A nanobody for a charged and hydrophobic protein surface

How does a binder cover exposed hydrophobic side chains while satisfying the acids and bases scattered among them? That is the problem posed by a largely helical site on the DUF1273 domain-containing protein of Papillibacter cinnamivorans. All structures and binding outcomes here are computed, not measured, and may be mistaken.

The target: MNDKQKICCFSGHRPAKLSFGYDEEHPDCLRLKIRLLSLIDEMSKKGVTTFLTGMAQGVDIFAAEAVIDIRRTYPEDKIRLIAVIPYEGQADRWNEKYRERYFNILAKSDDVITLQHRYTDNCMLERDRYMVDSSAYLIAVYNGSKGGTKYTIDYAIKKGLDVTIINPNTLVRENIPPSILKDLTR

The starting nanobody: EVQLVESGGGVVQPGGSLRLSCAASGFRLRFYDMSWVRQAPGKGPEWVSRIEVLDGNTYYADSVKGRFTISRDNSKNTLYLQMNSLRPEDTALYYCARWDFDREEYDSSSQGTLVTVSS

Numbering runs sequentially along each chain, without an antibody scheme. Every substitution is in the nanobody, and each mutant is made from the incumbent, the best design so far.

Mutant 1. We begin with V to I at position 53 and F to L at position 101. The valine touches target I34, the phenylalanine target R35 and L171. Predicted affinity is essentially unchanged, so the starting design stays. Isoleucine keeps I34, leucine reaches only L171, and the nanobody shifts. Similar hydrophobic side chains appear tolerable here.

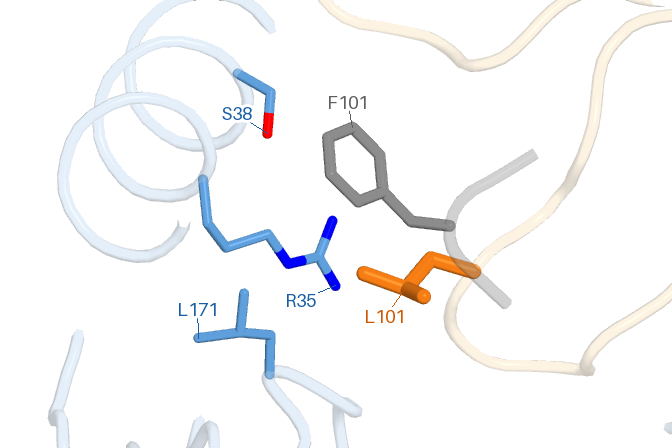
F to L at position 101 beside target R35, S38 and L171, with the old side chain gray, the new orange and target residues blue. Throughout, dashed lines are the polar contacts of just the one model drawn; the description keeps to bonds found in a majority of the models.

Mutant 2. Next come R to H at position 28 and E to Q at position 52. The arginine forms salt bridges with target D41, E76 and D77; the glutamate has no stable partner. Predicted binding is far weaker. No reliable placement emerges, and either substitution could be responsible.

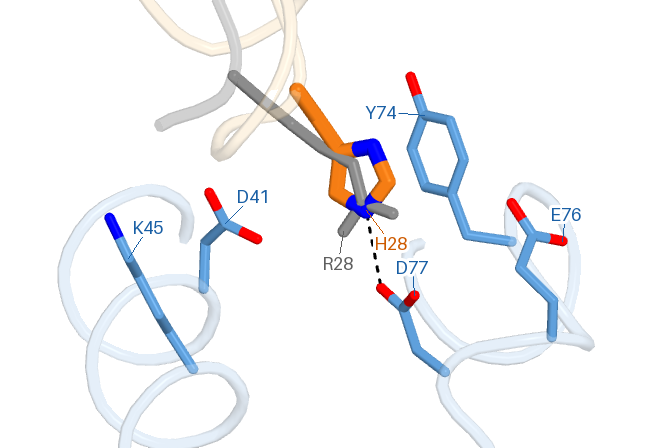
R to H at position 28, with target D41, K45, Y74, E76 and D77.

Mutant 3. R to V at position 30 accompanies D to Q at position 102. The arginine rests against target Y74, while the aspartate pairs with target R35 and R173. This scores far below the incumbent. The binding geometry is uncertain, but removing a negative charge between two arginines is plausibly costly.

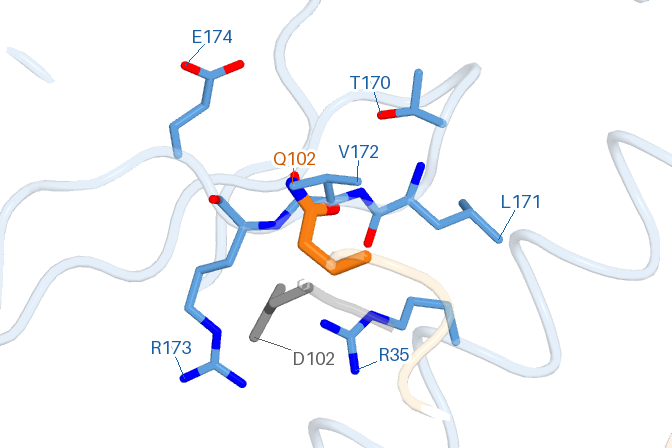
D to Q at position 102, overlaid on the earlier pose near target R35 and R173.

Mutant 4. R to H at position 28 now joins E to Q at position 104. The arginine engages the three target acids, and the glutamate touches target V172. Predicted affinity holds about level, and the incumbent stays. In a shifted pose, histidine hydrogen-bonds to target K45 and D77, while glutamine leaves V172. Histidine's apparent acceptability casts suspicion on position 52 in mutant 2.

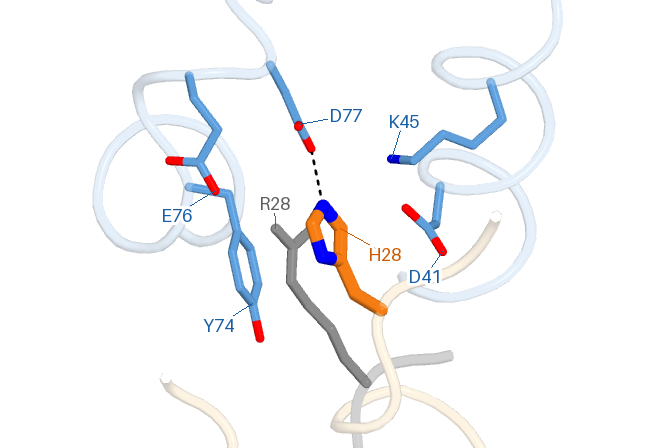
R to H at position 28, among target D41, K45, Y74 and D77.

Mutant 5. Consider R to Y at position 30 with V to S at position 53, replacing residues that touch target Y74 and I34, respectively. Predicted affinity decreases sharply. With no dependable model of the complex, the lost charge and the added polarity both remain possible causes.

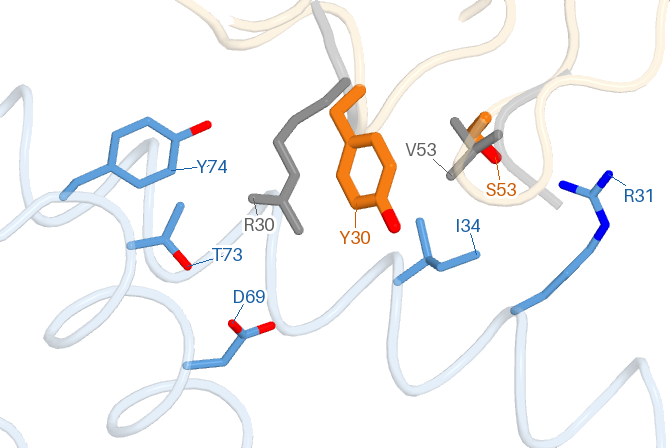
R to Y at position 30 and V to S at position 53, overlaid on the earlier pose near target I34, D69 and Y74.

Mutant 6. V to A at position 53 comes with E to K at position 104. The old residues contact target I34 and V172, respectively. Predicted binding is stronger, and both substitutions carry forward. Those contacts persist, while nanobody L54 moves from target L30 to L37. Perhaps the smaller alanine lets its loop settle differently, although lysine may also contribute.

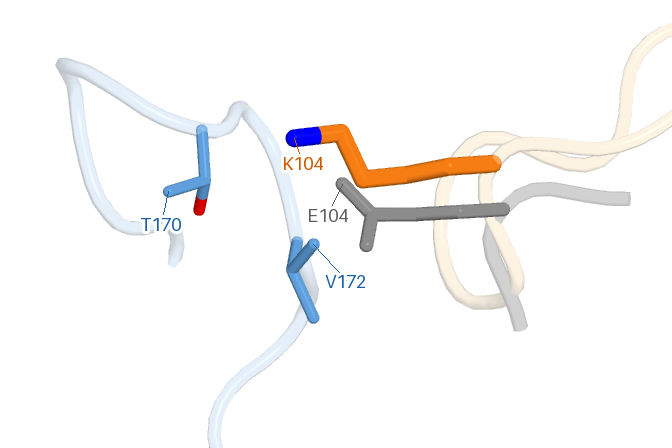
E to K at position 104, with target T170 and V172.

Mutant 7. Now take R to H at position 28 and K to Q at position 104. The arginine pairs with the target acids but lies near positively charged target K45; the lysine touches target V172. Predicted affinity increases, giving a new incumbent. Glutamine keeps V172, and histidine hydrogen-bonds to K45 and target D77, probably relieving repulsion. This design differs from mutant 4 only at position 53, so alanine appears preferable to valine in this setting.

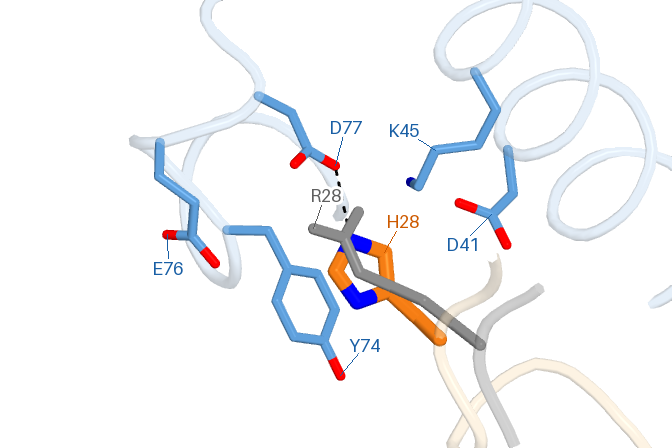
R to H at position 28, near target D41, K45 and D77.

Mutant 8. F to Y at position 27 is paired with F to Q at position 101. The first ring grazes target D41 and K45; the second lies against target R35 and L171. Predicted binding becomes much weaker. No convincing complex forms, possibly because glutamine is a poor replacement for a hydrophobic ring.

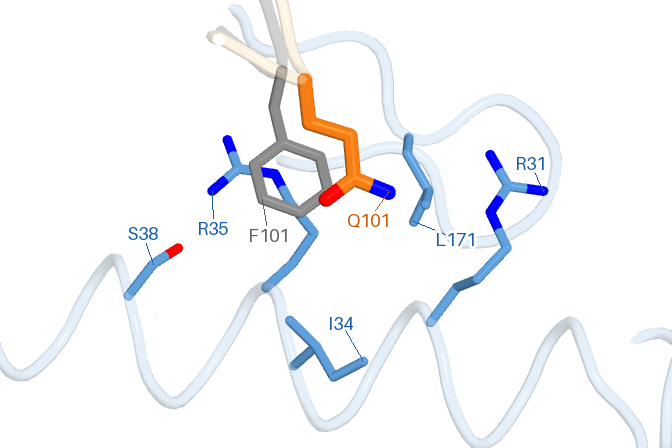
F to Q at position 101, with target I34, R35 and L171.

Mutant 9. Here are R to K at position 30 and D to P at position 33. In the incumbent, these positions form salt bridges with target D69 and R31, respectively. Predicted affinity decreases. Both bridges vanish, a likely cause, and lysine merely brushes target T73 and Y74 despite retaining the charge.

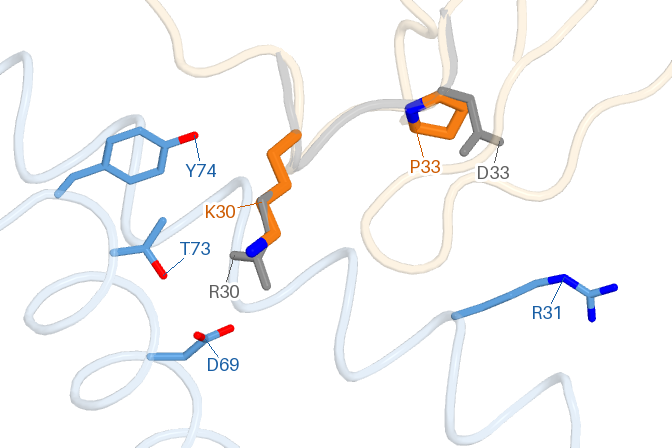
R to K at position 30 and D to P at position 33, with target R31, D69, T73 and Y74.

Mutant 10. F to I at position 31 accompanies D to E at position 55. The phenylalanine nestles among target L37, D41, I70 and Y74; the aspartate makes no lasting contact. The mutant scores far below the incumbent. Its placement is unresolved. Isoleucine may fill the ring's space poorly, though position 55 cannot be excluded.

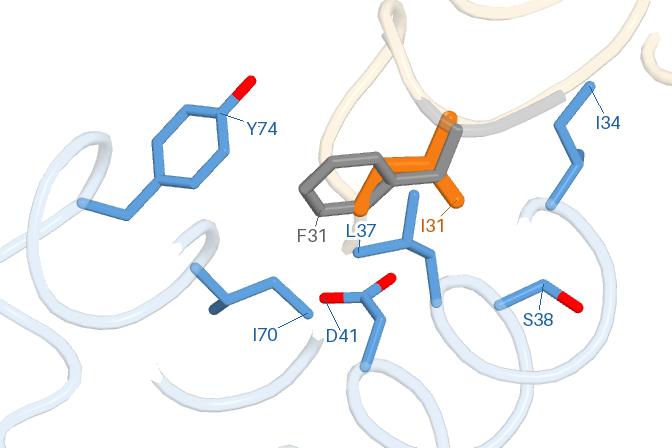
F to I at position 31, among target L37, D41, I70 and Y74.

Mutant 11. H to R at position 28 joins D to P at position 33. The histidine hydrogen-bonds to target K45 and D77, and the aspartate pairs with target R31. Predicted binding is weaker. Arginine regains its salt bridges but again approaches K45, while proline abandons R31. Either could explain the decline.

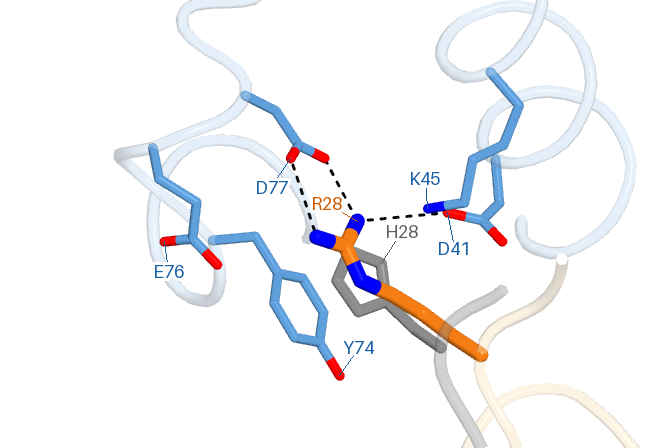
H to R at position 28, with target D41, K45, E76 and D77.

Mutant 12. Next are F to D at position 27 and R to Y at position 30. The phenylalanine skims target D41 and K45; the arginine bridges to target D69. A large decrease in predicted affinity follows. No trustworthy structure results, but tyrosine cannot supply that bridge, and the new aspartate might repel D41.

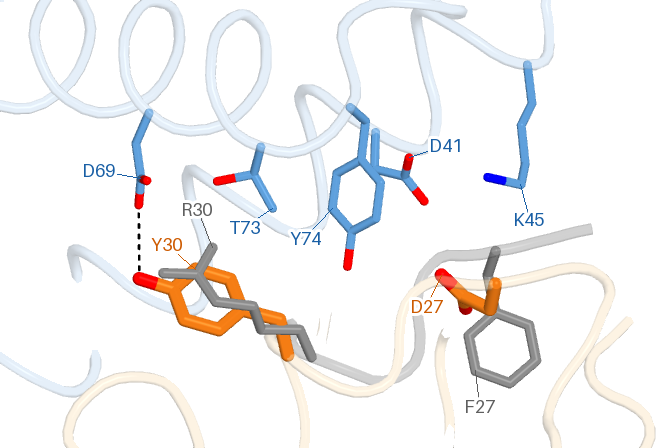
F to D at position 27 and R to Y at position 30, with target D41, K45 and D69.

Mutant 13. A to M at position 53 comes with F to S at position 101. The alanine meets target I34, and the ring covers target R35 and L171. Predicted binding is far weaker. The arrangement is uncertain; crowding at one position and lost hydrophobic cover at the other are both plausible.

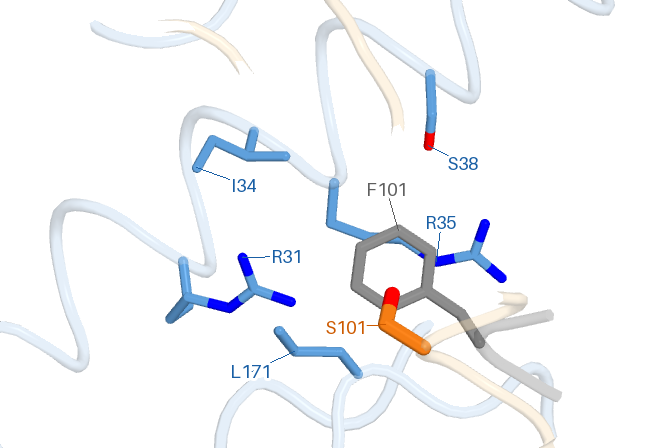
F to S at position 101, overlaid on the earlier pose near target R35 and L171.

Mutant 14. Take H to R at position 28 with D to N at position 33. The outgoing residues hydrogen-bond to target K45 and D77 and pair with target R31, respectively. This scores far below the incumbent. Arginine recovers the acids, but asparagine loses R31, suggesting that the negative charge matters. The contacts do not explain why asparagine fares worse than proline in mutant 11.

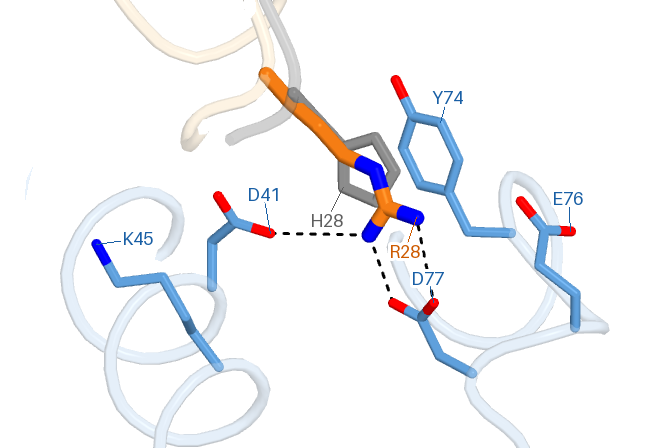
H to R at position 28, beside target D41, K45, Y74, E76 and D77.

Mutant 15. L to I at position 29 accompanies D to W at position 107. Neither old residue consistently touches the target. Predicted affinity increases, and both substitutions are kept. Neither newcomer makes stable contact either. Nanobody Q104 gains a hydrogen bond to the target T170 backbone, but losing mutants also show that bond, so the gain remains unexplained.

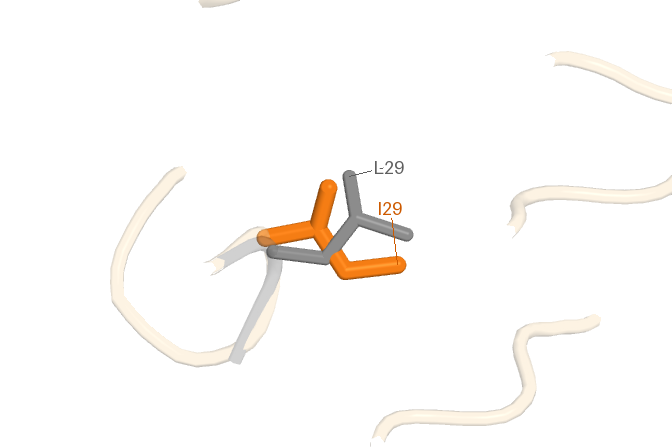
L to I at position 29, with no target residue close enough to draw.

Mutant 16. Consider A to G at position 53 and L to F at position 54. Both old residues touch target I34, and the leucine also reaches target L37. Predicted binding is much weaker. Phenylalanine retains both partners, while glycine hardly reaches I34. A looser loop or an awkwardly fitting ring may be responsible.

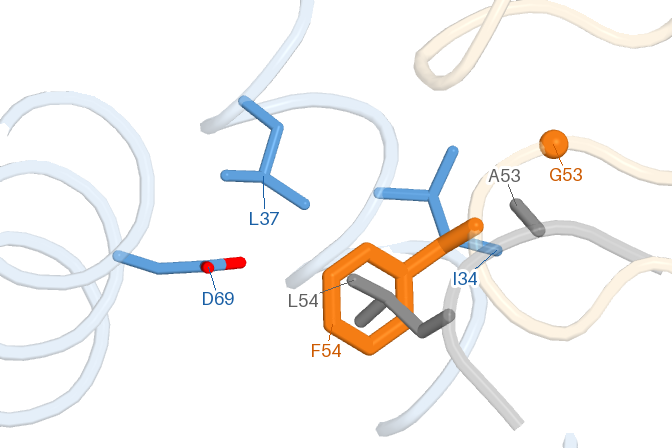
A to G at position 53 and L to F at position 54, with target I34, L37 and D69.

Mutant 17. F to S at position 31 joins F to N at position 101. One ring contacts target L37, D41, I70 and Y74, the other target R35 and L171. Predicted affinity decreases steeply. Serine keeps only L37 and asparagine only R35, which points to lost hydrophobic packing.

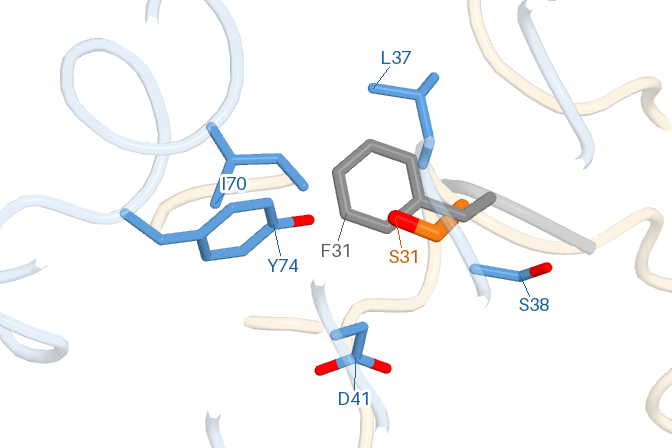
F to S at position 31, with target L37, D41, I70 and Y74.

Mutant 18. F to Y at position 31 comes with D to A at position 102. The ring occupies that same patch around target I70; the aspartate bridges target R35 and R173. The pair scores far below the incumbent. Tyrosine preserves the ring's contacts, but alanine holds nothing, the nanobody shifts, and its R30 loses target D69. Lost salt bridges are the likely cost, though the added hydroxyl may contribute.

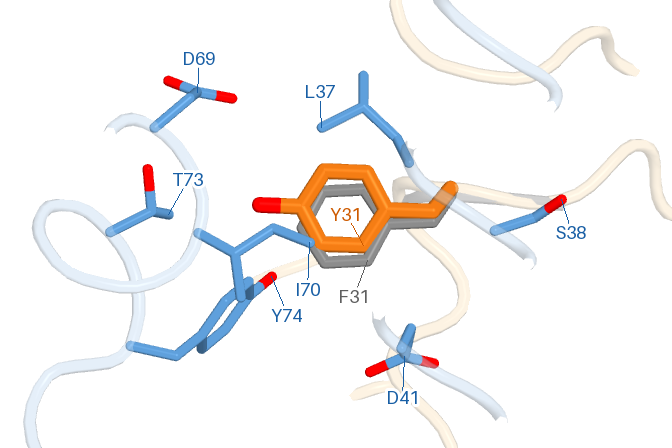
F to Y at position 31, with the old binder overlaid on the new pose near target L37, D41, I70 and Y74.

The best design overall is mutant 15, with far stronger predicted binding than the start. It carries R to H at position 28, L to I at position 29, V to A at position 53, E to Q at position 104 and D to W at position 107.

Its sequence: EVQLVESGGGVVQPGGSLRLSCAASGFHIRFYDMSWVRQAPGKGPEWVSRIEALDGNTYYADSVKGRFTISRDNSKNTLYLQMNSLRPEDTALYYCARWDFDRQEYWSSSQGTLVTVSS

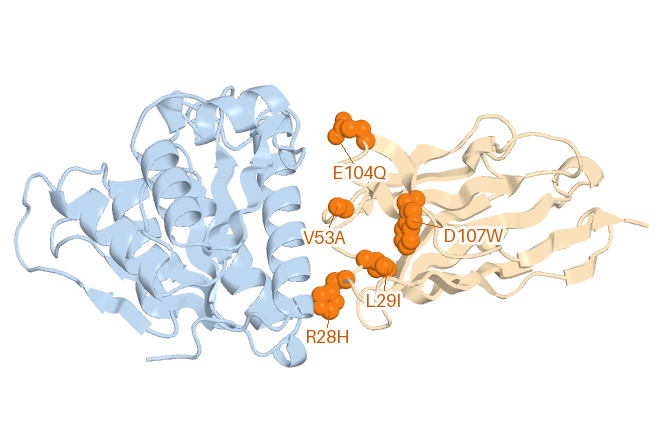
The final complex, target pale blue and nanobody pale orange, with side chains that differ from the start as orange spheres.

What, then, does this target want? The predictions favor hydrophobic anchors: nanobody F31 against target L37, I70 and Y74, and nanobody F101 against target R35 and L171, where leucine also seems tolerated. Beside target I34, they favor a small alanine at position 53 followed by leucine.

Around these anchors, the predictions favor matched charges: nanobody R30 with target D69, nanobody D33 with target R31, and nanobody D102 with target R35 and R173. Where target K45 adjoins the acids, the best design uses a hydrogen-bonding histidine at position 28. Its I29 and W107 are supported only as a pair.

The predictions disfavor removing those three charged residues, making either phenylalanine small and polar, or putting glycine and phenylalanine at positions 53 and 54. Because substitutions come in pairs, most of these single-position preferences remain inferences.